Fitting a nanobody to the helix and loops of a UPF0102 protein

The site on UPF0102 protein RAS2_03090, from Planctomycetota, posed a problem of mixed chemistry. A binder had to cover aromatic and aliphatic side chains on and near a helix, accommodate the charges among them, and pair with the exposed backbone of a neighboring loop.

The target sequence, possibly one domain of the protein, was: MAFWNRKELGDAGESLACKFLKKSGYRILARNFECPVGEIDIICSTDGVIAFVEVKTRVDDSAADPENNIRRDKKRHIERTARCWLAQNGNPPGAYRFDAISIVMPEKGDPVVRHIVDAFRASGG

The starting nanobody was: QVQLVESGGGLVQAGGSLRLSCAASGSISDFVKMGWYRQAPGKQRELVAAILIGGGPKYADSVKGRFTLSRDNAKNTVYLQMNSLKPEDTAVYYCNVIDFRSYWGQGTQVTVSS

Residues were numbered sequentially along each chain, without an antibody numbering scheme. The structures were models, and each outcome came from a computed assessment of the interface rather than from an experiment.

At the start, the nanobody's CDR1 and CDR2 loops lay against the target's helix, with CDR2 also reaching the target's Phe3 and Trp4. CDR3 touched both the helix and the target's loop from Gly109 to Pro111. Each round mutated the current lead, the best design so far, and was compared with it.

The first round put isoleucine in place of Val32, a CDR1 residue that packed against the target's Ser15, Leu16 and Met105. The mutation was predicted to improve binding and was carried forward. Ile32 kept those contacts and also reached the target's Ala12, so its extra carbon probably filled a little space against the helix.

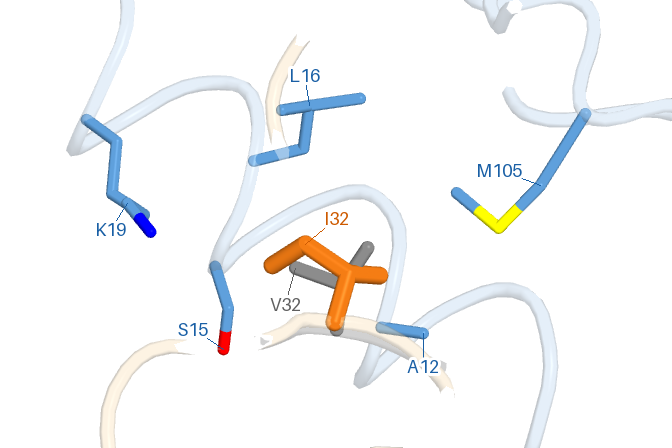
Isoleucine (orange) in place of Val32 (gray), with the target's Ala12, Ser15, Leu16, Lys19 and Met105 in blue. Only one of the repeated predictions is pictured each time, with dashes for its possible hydrogen bonds; the description keeps to bonds found in a majority of the models.

Round two combined methionine in place of Leu52 in CDR2 with aspartate in place of Ser102 in CDR3. The leucine had touched the target's Trp4, Glu8 and Ala12, while the serine lay against Gly109 and hydrogen-bonded through its backbone to Asp110. Computed binding held steady, and the lead stood. Met52 lost Glu8, Asp102 gained a hydrogen bond to the Gly109 backbone, and the binder's Lys33 and Tyr37 lost contacts with the target's loop. Gains and losses may have canceled.

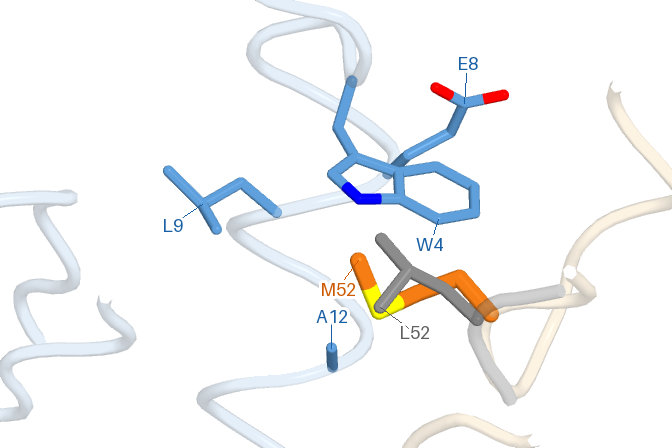
Methionine in place of Leu52, near the target's Trp4, Glu8, Leu9 and Ala12.

Next came lysine in place of Arg101, a CDR3 residue that only grazed the target's Asp110 and Pro111. Predicted binding was essentially unchanged, so arginine stayed. Lys101 rested against Asp110, where either positive side chain seemed acceptable.

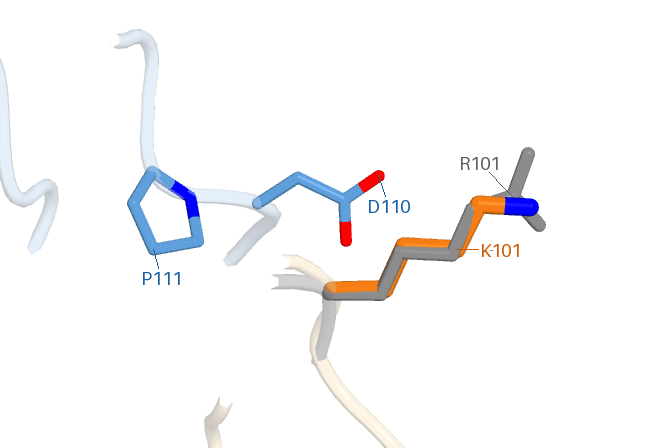
Lysine in place of Arg101, beside the target's Asp110 and Pro111.

Round four tried phenylalanine in place of Lys58 in CDR2. The lysine had packed against the target's Phe3 and Trp4 and formed a salt bridge with Glu8. Computed binding went down, and the mutation was dropped. Phe58 still met both aromatic rings, but the salt bridge was gone, as was the contact between the binder's Tyr37 and the target's Lys108. Lysine probably suited this spot because it offered both a greasy stem and a charged tip.

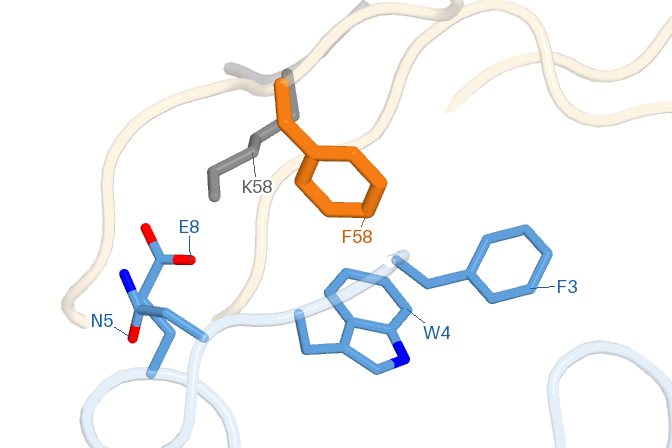
Phenylalanine in place of Lys58, with the target's Phe3, Trp4 and Glu8.

Threonine in place of Leu52 followed, changing the side chain that lay across the target's Trp4, Glu8 and Ala12. This was predicted to impair binding, so leucine remained. Thr52 touched only Phe3 and Trp4, and the binder's Lys33 and Tyr37 lost their hydrogen bonds to the target's Glu107 backbone. The shorter, branched side chain apparently could not reach the helix, and nearby contacts rearranged around the target's aromatic pair.

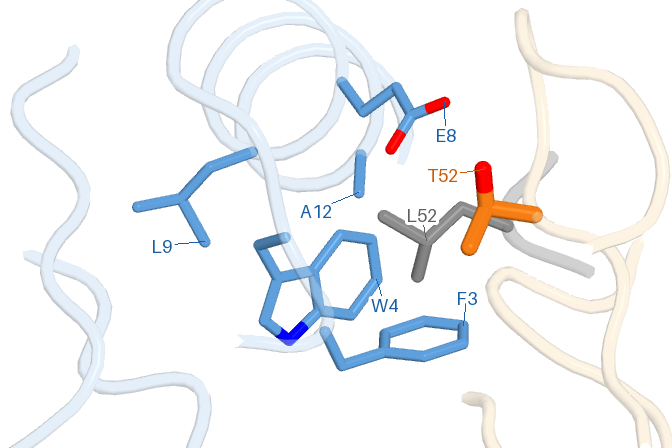
Threonine in place of Leu52, among the target's Phe3, Trp4, Glu8, Leu9 and Ala12.

Round six paired isoleucine in place of Leu52 with proline in place of Ile98, a CDR3 residue resting on the target's Pro111. Computed binding fell sharply, and both were discarded. The model gave no reliable placement of the nanobody, leaving no contacts to interpret. Proline removes a backbone hydrogen-bond donor and might have distorted CDR3, but this round could not separate the two mutations.

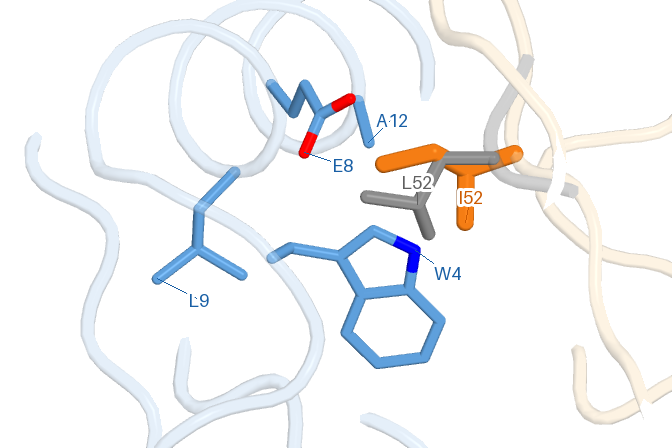
Isoleucine in place of Leu52, shown with the target's Trp4, Glu8, Leu9 and Ala12.

The seventh round placed leucine in place of Tyr59, a CDR2 residue in glancing contact with the target's Phe3. Predicted binding stayed about level, and tyrosine was retained. Leu59 was just as peripheral, suggesting that the ring contributed little to the interface.

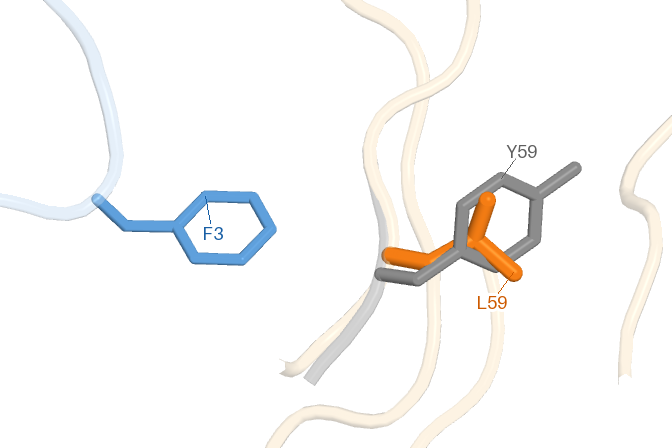
Leucine in place of Tyr59, near the target's Phe3.

Round eight brought leucine in place of Phe31 in CDR1 and serine in place of Gly56 in CDR2. The phenylalanine had only brushed the target's Lys19, and the glycine had no consistent partner. Together they were predicted to boost binding, and both entered the lead. Leu31 remained marginal, whereas Ser56 hydrogen-bonded to the target's Glu8 through both backbone and side chain. A hydroxyl suits a carboxylate, making this a plausible explanation, although neither mutation was tested alone.

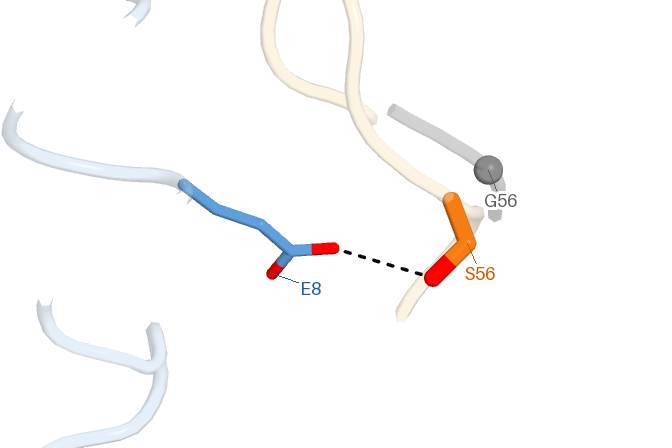
Serine in place of Gly56, beside the target's Glu8.

Then came valine in place of Ile98, the binder's contact with the target's Pro111. Computed binding went up, and valine was kept. Val98 touched the same proline, so the contacts did not explain the gain. The smaller hydrophobic side chain may simply have fitted more comfortably.

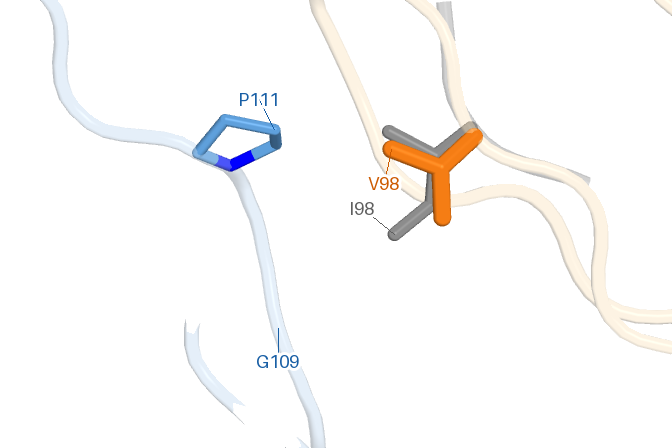
Valine in place of Ile98, with the target's Gly109 and Pro111.

Round ten introduced alanine in place of Ile32 and asparagine in place of Val98. The former had covered the target's Ser15, Leu16 and Met105, the latter Pro111. The pair was predicted to diminish binding greatly and was rejected. No dependable bound arrangement emerged. Shrinking one hydrophobic contact while making another polar probably removed too much packing, though each mutation's share was unknown.

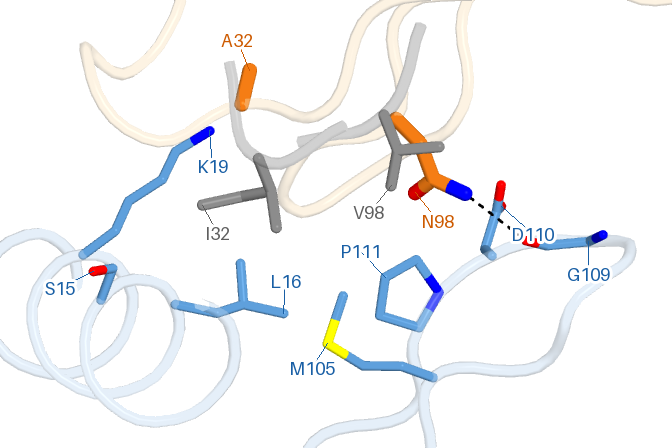
Alanine in place of Ile32 and asparagine in place of Val98, with the target's Ser15, Leu16, Met105 and Pro111.

Round eleven tested proline in place of Leu52, which in the current lead touched the target's Trp4, Glu8, Leu9 and Ala12. Computed binding declined, and the lead was unchanged. Pro52 met Phe3, Trp4 and Glu8 but missed Leu9 and Ala12, and the binder's Ile53 lost the target's Ser15. Like threonine, proline seemed too short to span this stretch of helix.

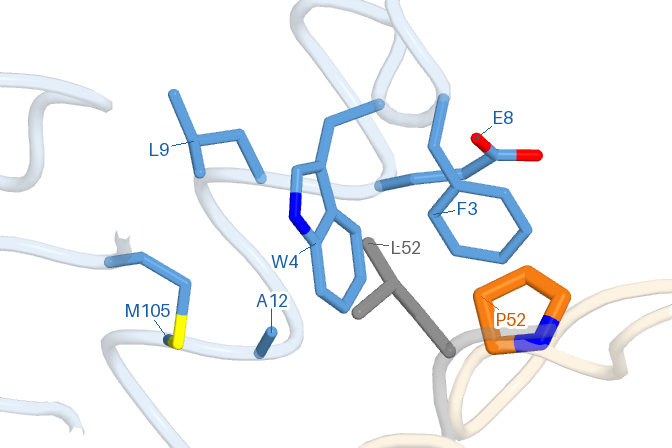
Proline in place of Leu52, near the target's Phe3, Trp4, Glu8, Leu9 and Ala12.

Lysine in place of Arg101 returned in round twelve, when the arginine had a salt bridge to the target's Asp110. Again predicted binding hardly moved, and arginine stayed. Lys101 touched Asp110 without the bridge, which suggested that this particular ion pair was worth little.

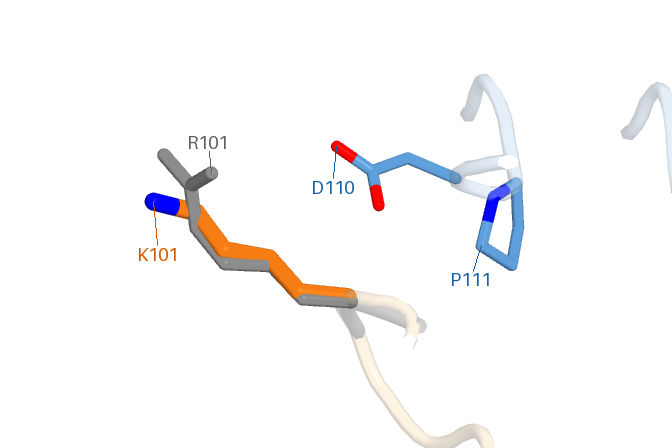
Lysine in place of Arg101, next to the target's Asp110 and Pro111.

Round thirteen used leucine in place of Ile51, a CDR2 residue that scarcely met the target's Trp4. It made no appreciable difference to computed binding and was not adopted. Leu51 was equally remote, so the target probably had little means of distinguishing the isomers.

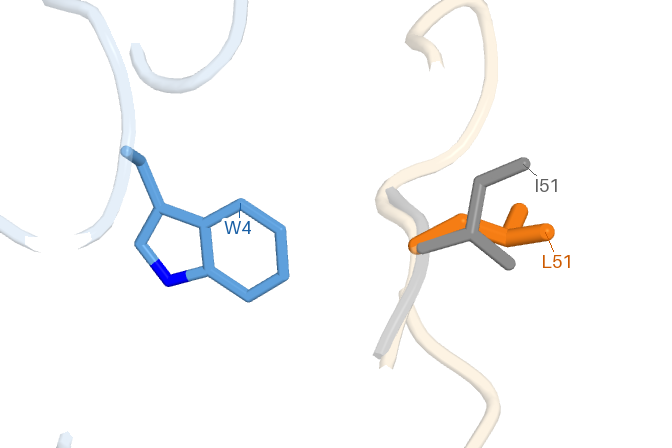
Leucine in place of Ile51, near the target's Trp4.

The following round joined isoleucine in place of Tyr59, at the fringe near the target's Phe3, with threonine in place of Ser102, which contacted Gly109 and Asp110. They were predicted to impair binding and were set aside. Ile59 stayed peripheral, Thr102 traded packing on Gly109 for a hydrogen bond to its backbone, and the binder's Leu52 lost the target's Leu9. Either newly branched side chain might have disturbed the local fit.

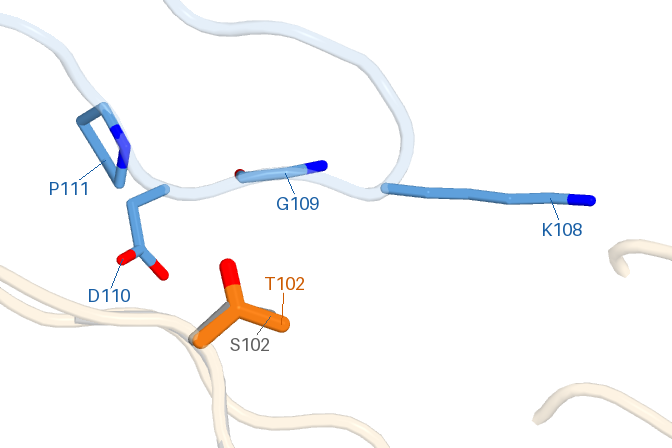
Threonine in place of Ser102, along the target's loop from Lys108 to Pro111.

Round fifteen combined valine in place of Met34, a CDR1 residue with no regular target contact, and lysine in place of Arg101, the partner of the target's Asp110. Computed binding was much the same, so neither was kept. Val34 stayed out of the interface, and Lys101 again lacked the salt bridge. The binder's Lys58 gained a hydrogen bond to the target's Phe3 backbone, perhaps offsetting losses that included the bond from the Ser56 backbone to Glu8.

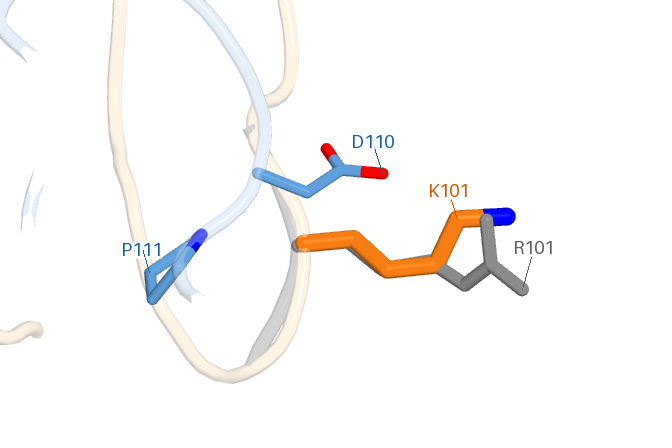
Lysine in place of Arg101, shown with the target's Asp110 and Pro111.

Round sixteen tried isoleucine in place of Leu52 on its own, against the target's Trp4, Glu8, Leu9 and Ala12. Computed binding dropped steeply, and leucine was retained. Ile52 lost Leu9, and the binder's Ser56 lost its hydrogen bonding to Glu8 altogether. Because the isomers are equal in size, shape was the likely cause: branching next to the backbone may have displaced CDR2. This mutation might also have sufficed to explain round six.

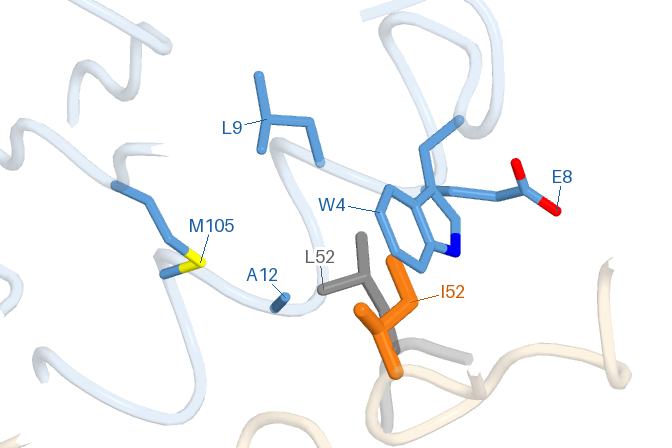
Isoleucine in place of Leu52, among the target's Trp4, Glu8, Leu9, Ala12 and Met105.

Next were glutamate in place of Arg101 and glycine in place of Ser102, residues that had respectively bridged to the target's Asp110 and packed on Gly109. The combination was predicted to diminish binding and went no further. Glu101 lay against Asp110, while Gly102 kept the backbone hydrogen bond to Asp110 but lost Gly109. Charge repulsion, lost packing or added flexibility could each have contributed.

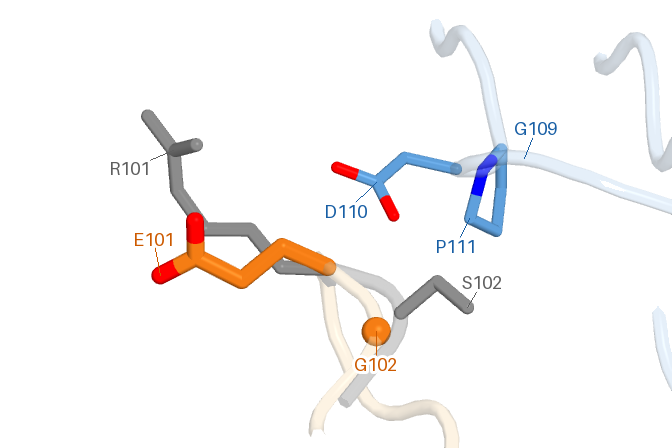
Glutamate in place of Arg101 and glycine in place of Ser102, beside the target's Gly109, Asp110 and Pro111.

Round eighteen paired tyrosine in place of Lys58 with asparagine in place of Ser102. The lysine had engaged the target's Phe3, Trp4 and Glu8, and the serine Gly109 and Asp110. Computed binding went far down, and both were rejected. The nanobody shifted: Tyr58 hydrogen-bonded to Glu8 but left the aromatic pair, and Asn102 bonded to the Glu107 and Gly109 backbone. Meanwhile the binder's Lys33 and Tyr37 released Glu107, and Ile32 left the target's Met105. The new bonds apparently could not repay these losses, whichever mutation drove the shift.

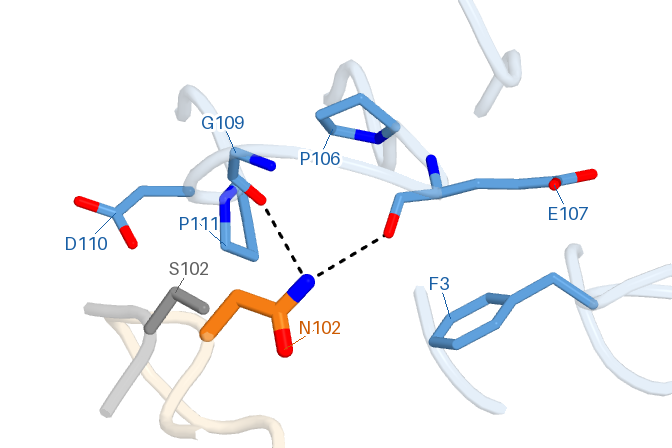
Asparagine in place of Ser102, with the target's Glu107, Gly109, Asp110 and Pro111.

The best design was the lead from round nine, carrying Leu31, Ile32, Ser56 and Val98, and it was predicted to bind far better than the starting nanobody.

Its sequence was: QVQLVESGGGLVQAGGSLRLSCAASGSISDLIKMGWYRQAPGKQRELVAAILIGGSPKYADSVKGRFTLSRDNAKNTVYLQMNSLKPEDTAVYYCNVVDFRSYWGQGTQVTVSS

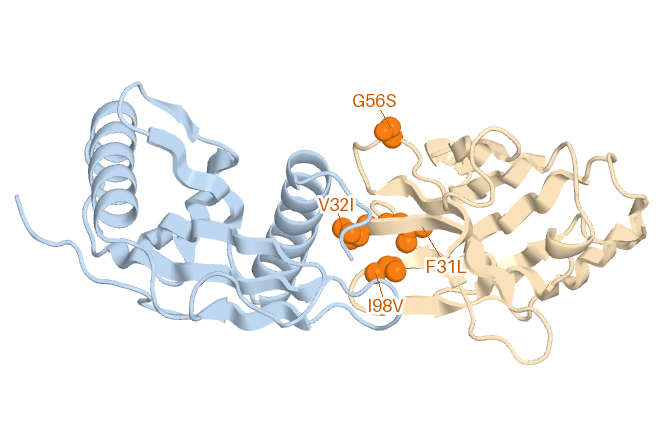
The final complex, with the target in pale blue, the binder in pale orange and the mutated side chains as orange spheres.

Overall, the predictions favored closely fitted hydrophobic side chains on the binder: isoleucine at 32 against the target's Leu16 and Met105, leucine at 52 spanning Trp4 to Ala12, and valine at 98 on Pro111. Around the target's Glu8 they favored lysine at 58 and, less certainly, serine at 56. The binder's Phe100 on the helix and the hydrogen bonds from Lys33, Tyr37 and Arg45 to the target's loop backbone also supported the modeled interface, though none of those residues was mutated.

Binder position 101 accepted either arginine or lysine, positions 51 and 59 tolerated leucine, and no design that replaced Ser102 came out ahead. The predictions argued against short or beta-branched residues at 52, an aromatic ring at 58, and giving up hydrophobic packing at 32 and 98 together, with more tentative evidence against a negative charge at 101 beside the target's Asp110.